# Nanobody mutations against a ribbon-helix-helix protein

Target, a ribbon-helix-helix domain-containing protein from Hyphomicrobiales: MTGAPEGLRKRSVMIAGHRTSVSLEGPFWEALQQLAAARGLSVQALIGRIDAGRAEQNLSSAIRVFVLREVQAAQTAEPLSRVGEGQG

Starting nanobody, numbered sequentially: QVQLVETGGGLVQPGGSLRLSCTASGFTFILYAMHWVRQAPGKGLEWLSGIRAFSNKTFYADSVKGRFTISRDNAKNTLYLQMNSLQPDDTAVYFCAKPKKLFGSGREYYWGQGTQVTVSS

Predicted complex (target, then binder):
């Protein structure tokens, strides 16, 4: 079923040679895919990096927090007048 | 392909109100900060307002603060601009703007076709 792209979906990924499961809503998964591509990583490699740094946090939650922070940091909602001329 | 379609412009008298809509397609709307800009006759683009991805945090140019309200409906892929207390110098073509890249340093934007707002007695 693909009719609920915003819904929570369980996905199997390989982390450091282990198969594990993450449950993510469609928008978070899509953002994670684009973030990985922007960094030249596979999605599994990026998840592995997030997993290594999360300590005791639930992996799916760590991914959501990571995606939220990265998207908001990468995109300004502030004046455009000088934004296109500088480094981000 | 990315499409942004602005609607809701028209002719209003000074003091009047309009609500502009920008319907987005061809990208995952919730991931992007979105903006409203305008261009008055013979002038450059003026940034008016922005709204963050994933949230309702909003920002306004001083010229419209208190009169204009940006909002978004992520379920409908639609950006809104409520404009109150319109004055003749608000006359312009209004555009919504989407960053071209989700992540990157270039501040390039896609623009819609625009919608004309004319404030005149």
């Amino acid at each position: 079923m693909t009719g609920a792209p915003e819904g929570l979906r369980k996905r199997s990924v390989m982390i450091a040679g282990h198969r594990t499961s993450v449950s993510l809503e469609g928008p978070f998964w899509e953002a994670l895919q684009q973030l990985a591509a922007a960094r030249g990583l596979s999605v599994q490699a990026l998840i592995g990096r997030i997993d290594a740094g999360r300590a005791e946090q639930n992996l799916s939650s760590a991914i959501r927090v990571f995606v939220l922070r990265e998207v908001q940091a990468a995109q300004t909602a502030e004046p455009l007048s000088r934004v296109g001329e500088g480094q981000g | 392909q990315v499409q942004l379609v602005e609607t809701g412009g028209g002719l209003v008298q000074p003091g009047g109100s309009l609500r502009l809509s920008c319907t987005a397609s061809g990208f995952t709307f919730i991931l992007y900060a979105m903006h409203w800009v305008r261009q008055a006759p013979g002038k450059g683009l003026e940034w008016l307002s922005g709204i963050r991805a994933f949230s309702n945090k909003t920002f306004y140019a001083d010229s419209v603060k208190g009169r204009f309200t940006i909002s978004r409906d992520n379920a409908k892929n639609t950006l809104y601009l409520q404009m109150n207390s319109l004055q003749p110098d608000d006359t312009a073509v209004y555009f919504c703007a989407k960053p071209k890249k989700l992540f990157g340093s270039g501040r390039e934007y896609y623009w819609g076709q625009g919608t004309q707002v004319t404030v005149s007695s």

Every structure and binding outcome here is predicted by computation rather than measured.

## Y109R

Problem: Will Y109R in CDR3 let the binder engage the target more strongly?

Solution: No, about as strongly, by prediction. The starting nanobody has no reliable placement on the target and remains the working design. The new arginine only grazes target T76, V83 and G84.

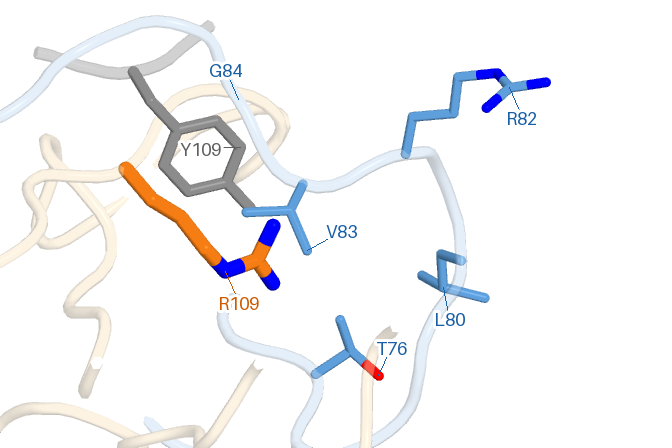
Y109R (old side chain gray, new orange) with target T76, L80, R82, V83 and G84 (blue). Throughout, dashed lines are the polar contacts of just the one model drawn; the text follows the consensus of the predictions, so the two can differ.

## I30L

Problem: I30L in CDR1: keep or toss?

Solution: Keep; predicted binding improves. The new working design has a defined pose, although the leucine's light touch on target F28 hardly explains why.

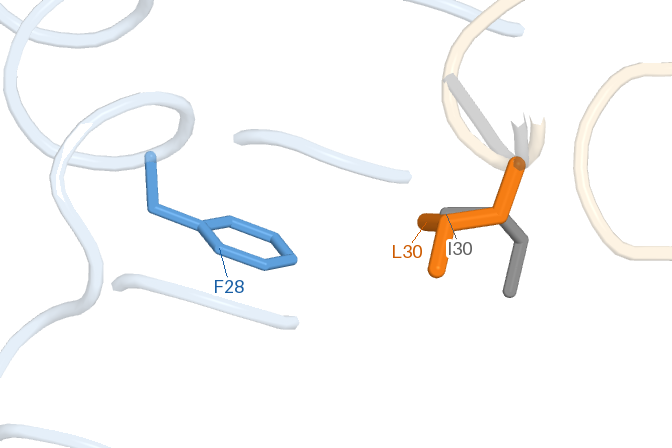
I30L beside target F28, with the old binder overlaid on the new pose.

## L31W

Problem: Does L31W in CDR1 help or harm binding?

Solution: Neither, really, in the prediction, so leucine stays. It rests against target F28 and hydrogen-bonds through its backbone to Q75. Tryptophan spreads across target P27, F28, A31, V67 and V71, but contacts elsewhere are both gained and lost, perhaps offsetting this.

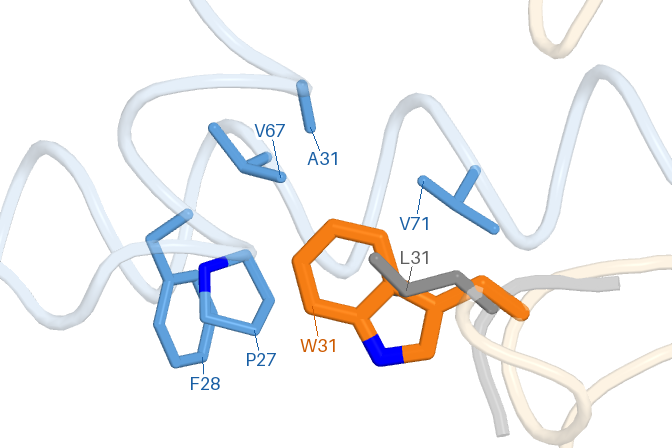
L31W with target P27, F28, A31, V67 and V71.

## F54N

Problem: Is binding diminished in the CDR2 variant F54N?

Solution: Yes, predicted binding is greatly diminished. Phenylalanine lies against target L68, whereas the variant cannot be placed reliably. A small polar amide probably suits this hydrophobic spot poorly.

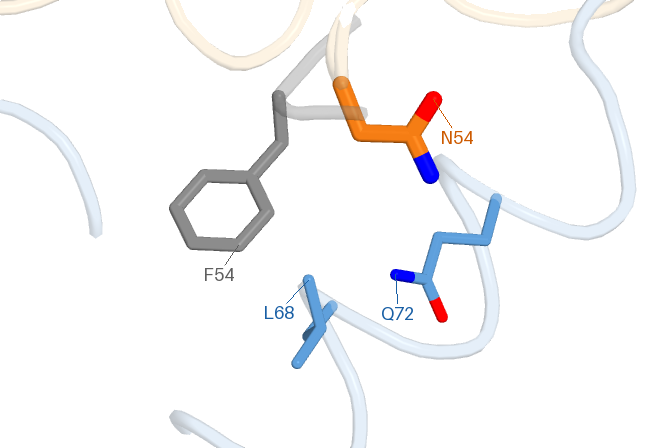
F54N with target L68 and Q72.

## R107W

Problem: What's the binding verdict on R107W in CDR3?

Solution: Unfavorable: weaker predicted binding. The pose becomes uncertain, but the arginine has no consistent target contact to lose, so contacts leave this unexplained.

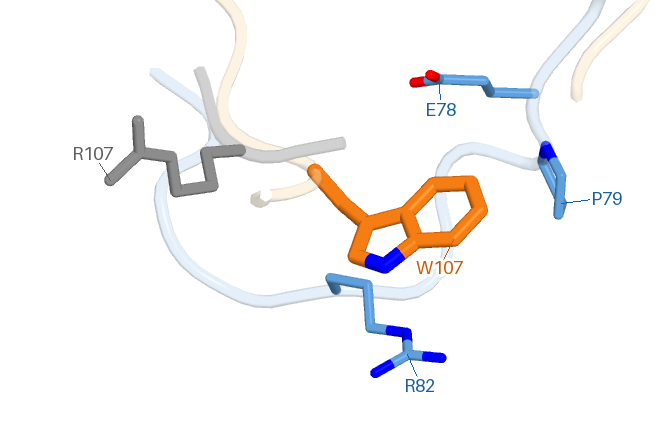
R107W with target E78, P79 and R82.

## I51F, S105H and Y109T

Problem: Will I51F in CDR2, with S105H and Y109T in CDR3, make the binder engage more strongly?

Solution: No, far less strongly as modelled, with no dependable pose. Beforehand, binder I51 and S105 merely brush target A77 and A74, while Y109 packs against target L80 and shares a backbone hydrogen bond with Q87. Losing the tyrosine ring may matter, but no mutation can be singled out.

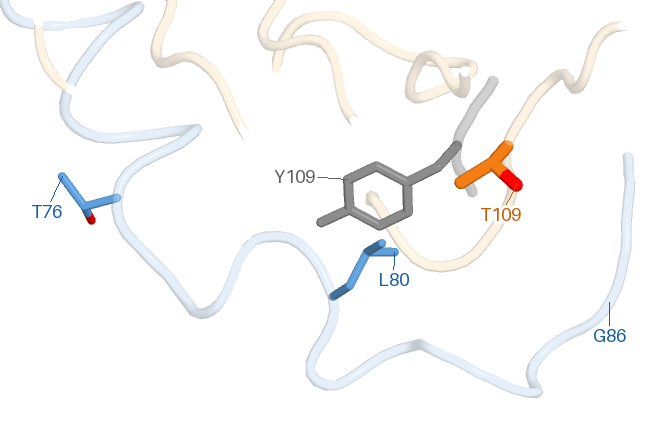
Y109T with target T76, L80 and G86.

## S105M

Problem: S105M alone: keep or toss?

Solution: Toss; predicted binding worsens sharply. Serine skims target A74, and methionine leaves the pose unresolved. This part of CDR3 may have little tolerance for larger side chains.

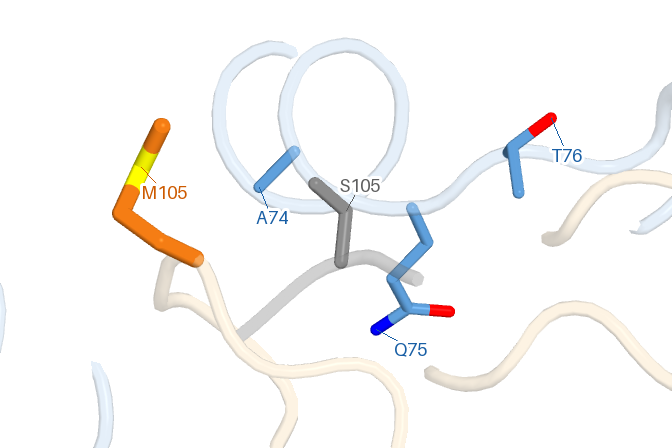
S105M overlaid on the earlier design's pose, with target A74, Q75 and T76.

## K100V

Problem: Does K100V in CDR3 help or harm?

Solution: It harms predicted binding, and the placement turns doubtful. Lysine's faint contact with target Q87 explains little, though branched valine might alter the loop's shape.

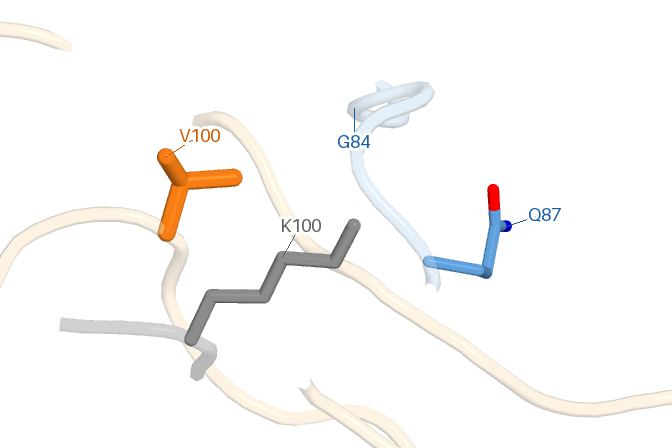
K100V with target G84 and Q87.

## A33S

Problem: Is binding diminished in the CDR1 variant A33S?

Solution: Yes, computed binding is diminished. Alanine sits against target A77, and its backbone hydrogen-bonds to Q75. Serine yields no trustworthy pose, perhaps because its hydroxyl is costly to bury.

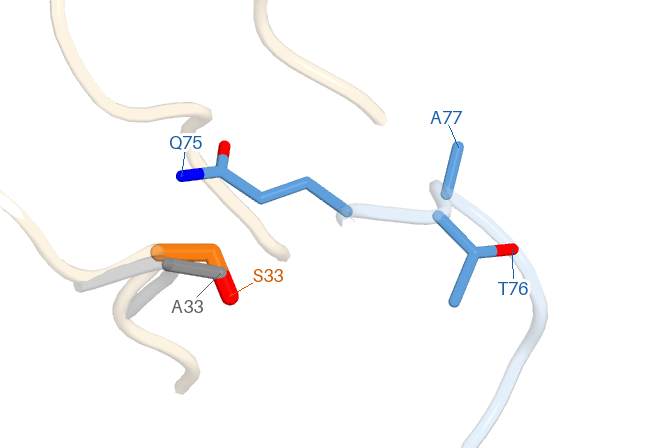
A33S with target Q75, T76 and A77.

## A33N, K101G and S105Y

Problem: What's the verdict on A33N in CDR1 with K101G and S105Y in CDR3?

Solution: Unfavorable: much weaker predicted binding, without a settled pose. Binder K101 has no stable contact to lose. A polar residue by target A77 and added bulk by A74 echo earlier setbacks, but the three effects cannot be separated.

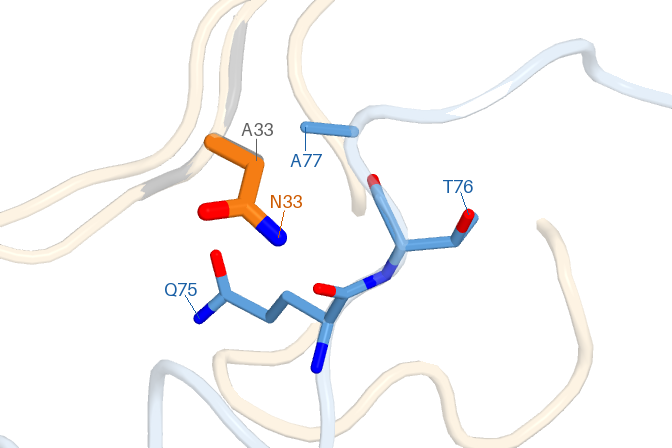
A33N overlaid on the earlier design's pose, with target Q75, T76 and A77.

## P99R

Problem: Will P99R in CDR3 let the binder engage more strongly?

Solution: Yes, more strongly by prediction, so it joins I30L in the working design. Proline only grazes target Q75, while the longer arginine donates a hydrogen bond to the backbone of target A74, a plausible source of the gain. CDR1 also adjusts: binder T28 hydrogen-bonds to target E30, and binder L31 trades target F28 and Q75 for A31.

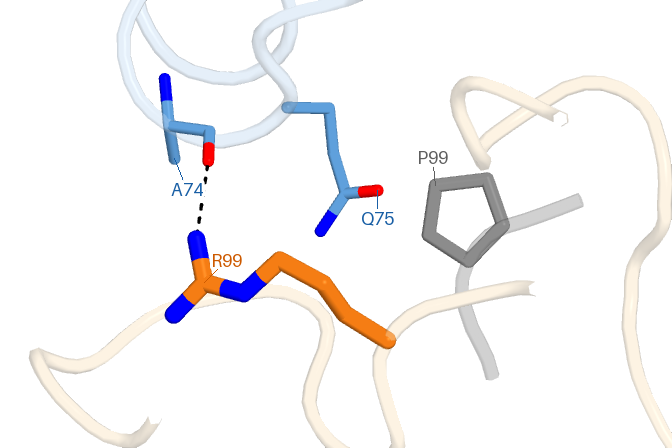
P99R with target A74 and Q75.

## A33L

Problem: A33L in CDR1: keep or toss?

Solution: Keep; modelled binding improves. Alanine contacts target Q75, whereas leucine reaches Q75, E78 and L80. The pose shifts, and binder H35 gains a hydrogen bond to target E78. Nonpolar bulk seems to suit this site better than serine or asparagine, although those variants lack P99R.

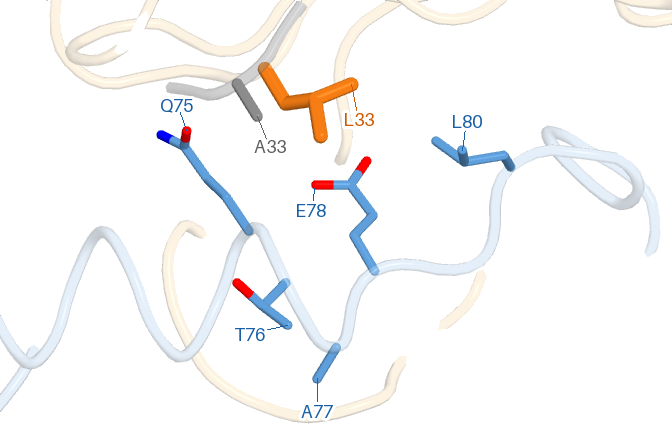
A33L with target Q75, T76, A77, E78 and L80.

## L102W

Problem: Does L102W in CDR3 help or harm?

Solution: It harms predicted binding severely. Leucine nestles against A31 and Q34 on a target helix. Tryptophan gives no reliable pose, suggesting that its rings are too large here.

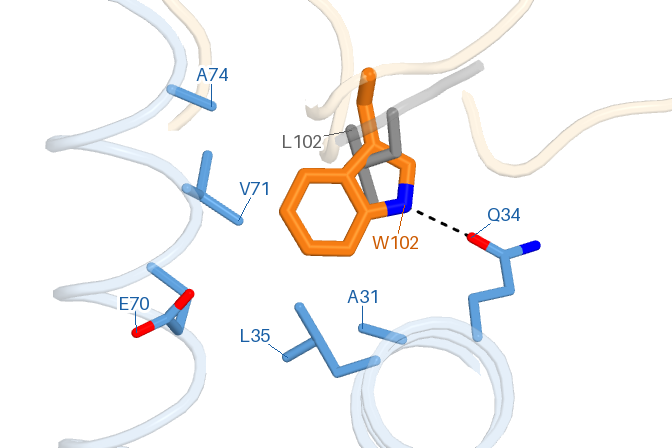
L102W with target A31, Q34, L35, E70, V71 and A74.

## L31W, R107W and Y109R

Problem: Is binding diminished when L31W, R107W and Y109R come together?

Solution: No; predicted binding is enhanced, and all three enter the working design.

In CDR1, tryptophan extends leucine's packing from target P27 to F28, A31, V67 and V71, and adds a hydrogen bond to the P27 backbone. In CDR3, R107W gives up a salt bridge with target E85 but removes a positive charge near target R82, and its rings cover target A77, E78 and P79. Y109R turns a hydrogen bond with target E78 into a salt bridge and hydrogen-bonds to the P79 backbone.

None improves an earlier design alone, so the gain may depend on their combination or on the shifted pose.

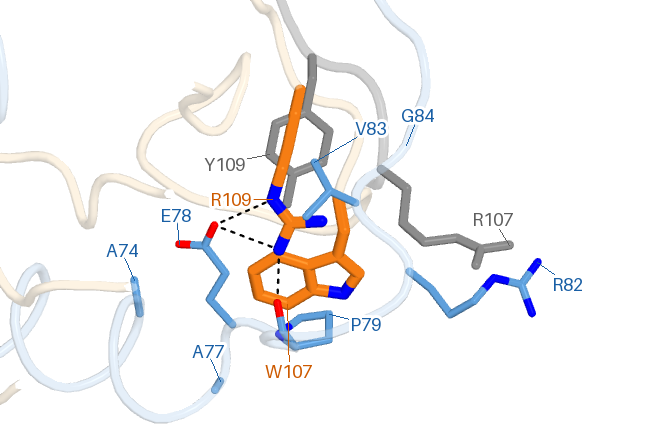
Y109R and R107W with target A77, E78, P79, R82 and V83.

## R52N

Problem: What's the binding verdict on R52N in CDR2?

Solution: Unfavorable: far weaker predicted binding. Arginine only brushes target Q75 and T76, and asparagine packs against Q75, so local contacts do not explain it. Changes elsewhere may contribute: binder V37, R99 and W107 lose packing with target V83, E78 and A77, respectively, though other contacts form.

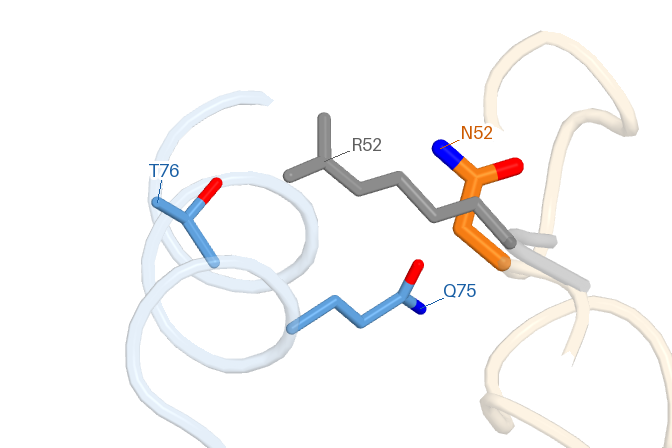
R52N with target Q75 and T76.

## W31L

Problem: Will the CDR1 reversion W31L let the binder engage more strongly?

Solution: No, less strongly as computed, so tryptophan stays. Leucine retains the backbone hydrogen bond to target Q75 but loses the bond to P27 and the broad hydrophobic packing. This isolates a contribution from binder W31 in the working design.

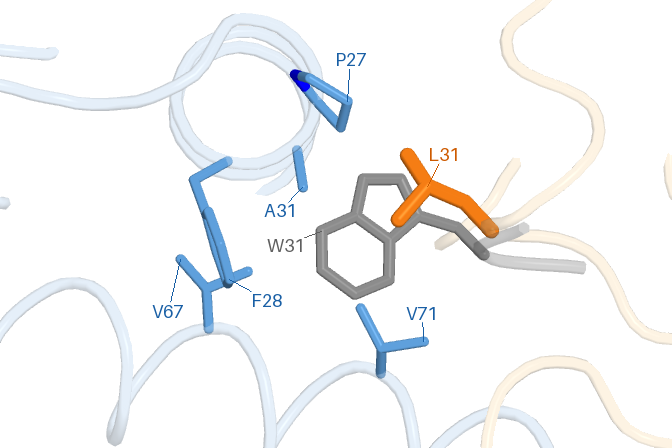
W31L with target P27, F28, A31, V67 and V71.

## A97F

Problem: A97F in CDR3: keep or toss?

Solution: Toss; expected binding worsens greatly. Phenylalanine presses on target V83, which alanine scarcely reaches, but binder L102 loses packing with target Q34, as do W107 and R109 with target E78. The ring may push CDR3 out of position.

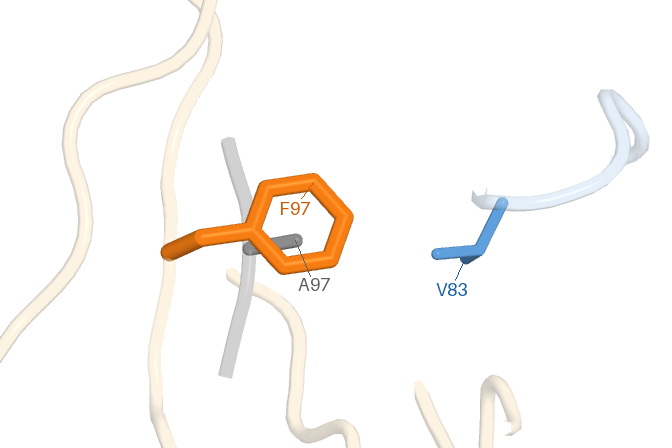
A97F with target V83.

## What this target wants from a binder

The best design carries I30L, L31W, A33L, P99R, R107W and Y109R. It has a confidently modelled interface and far better predicted binding than the start.

Final sequence: QVQLVETGGGLVQPGGSLRLSCTASGFTFLWYLMHWVRQAPGKGLEWLSGIRAFSNKTFYADSVKGRFTISRDNAKNTLYLQMNSLQPDDTAVYFCAKRKKLFGSGWERYWGQGTQVTVSS

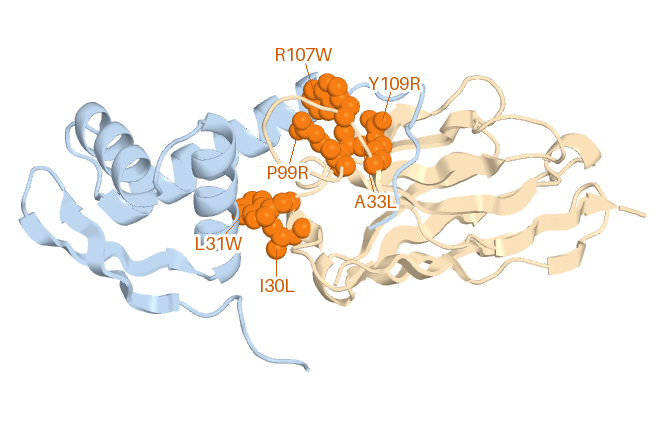
The final complex, with the target pale blue, the binder pale orange and mutated side chains as orange spheres.

The predictions favor hydrophobic coverage of the target's helices. Binder W31 spans target P27, F28, A31, V67 and V71, binder F54 covers L68 and V71, and binder L102 and F103 meet A31 and Q34.

Along the target's following loop, they favor nonpolar packing combined with polar partners for E78. Binder L33, W47 and F59 meet target L80, and W107 covers target A77 to P79. Binder H35 offers E78 a hydrogen bond and R109 a complementary charge, while R99 packs against it.

On the binder, the predictions disfavor asparagine at 52 or 54, serine at 33, valine at 100, and extra bulk at 97, 102 or 105. They also favor retesting mutations after the pose changes, since one that makes no difference early can contribute later.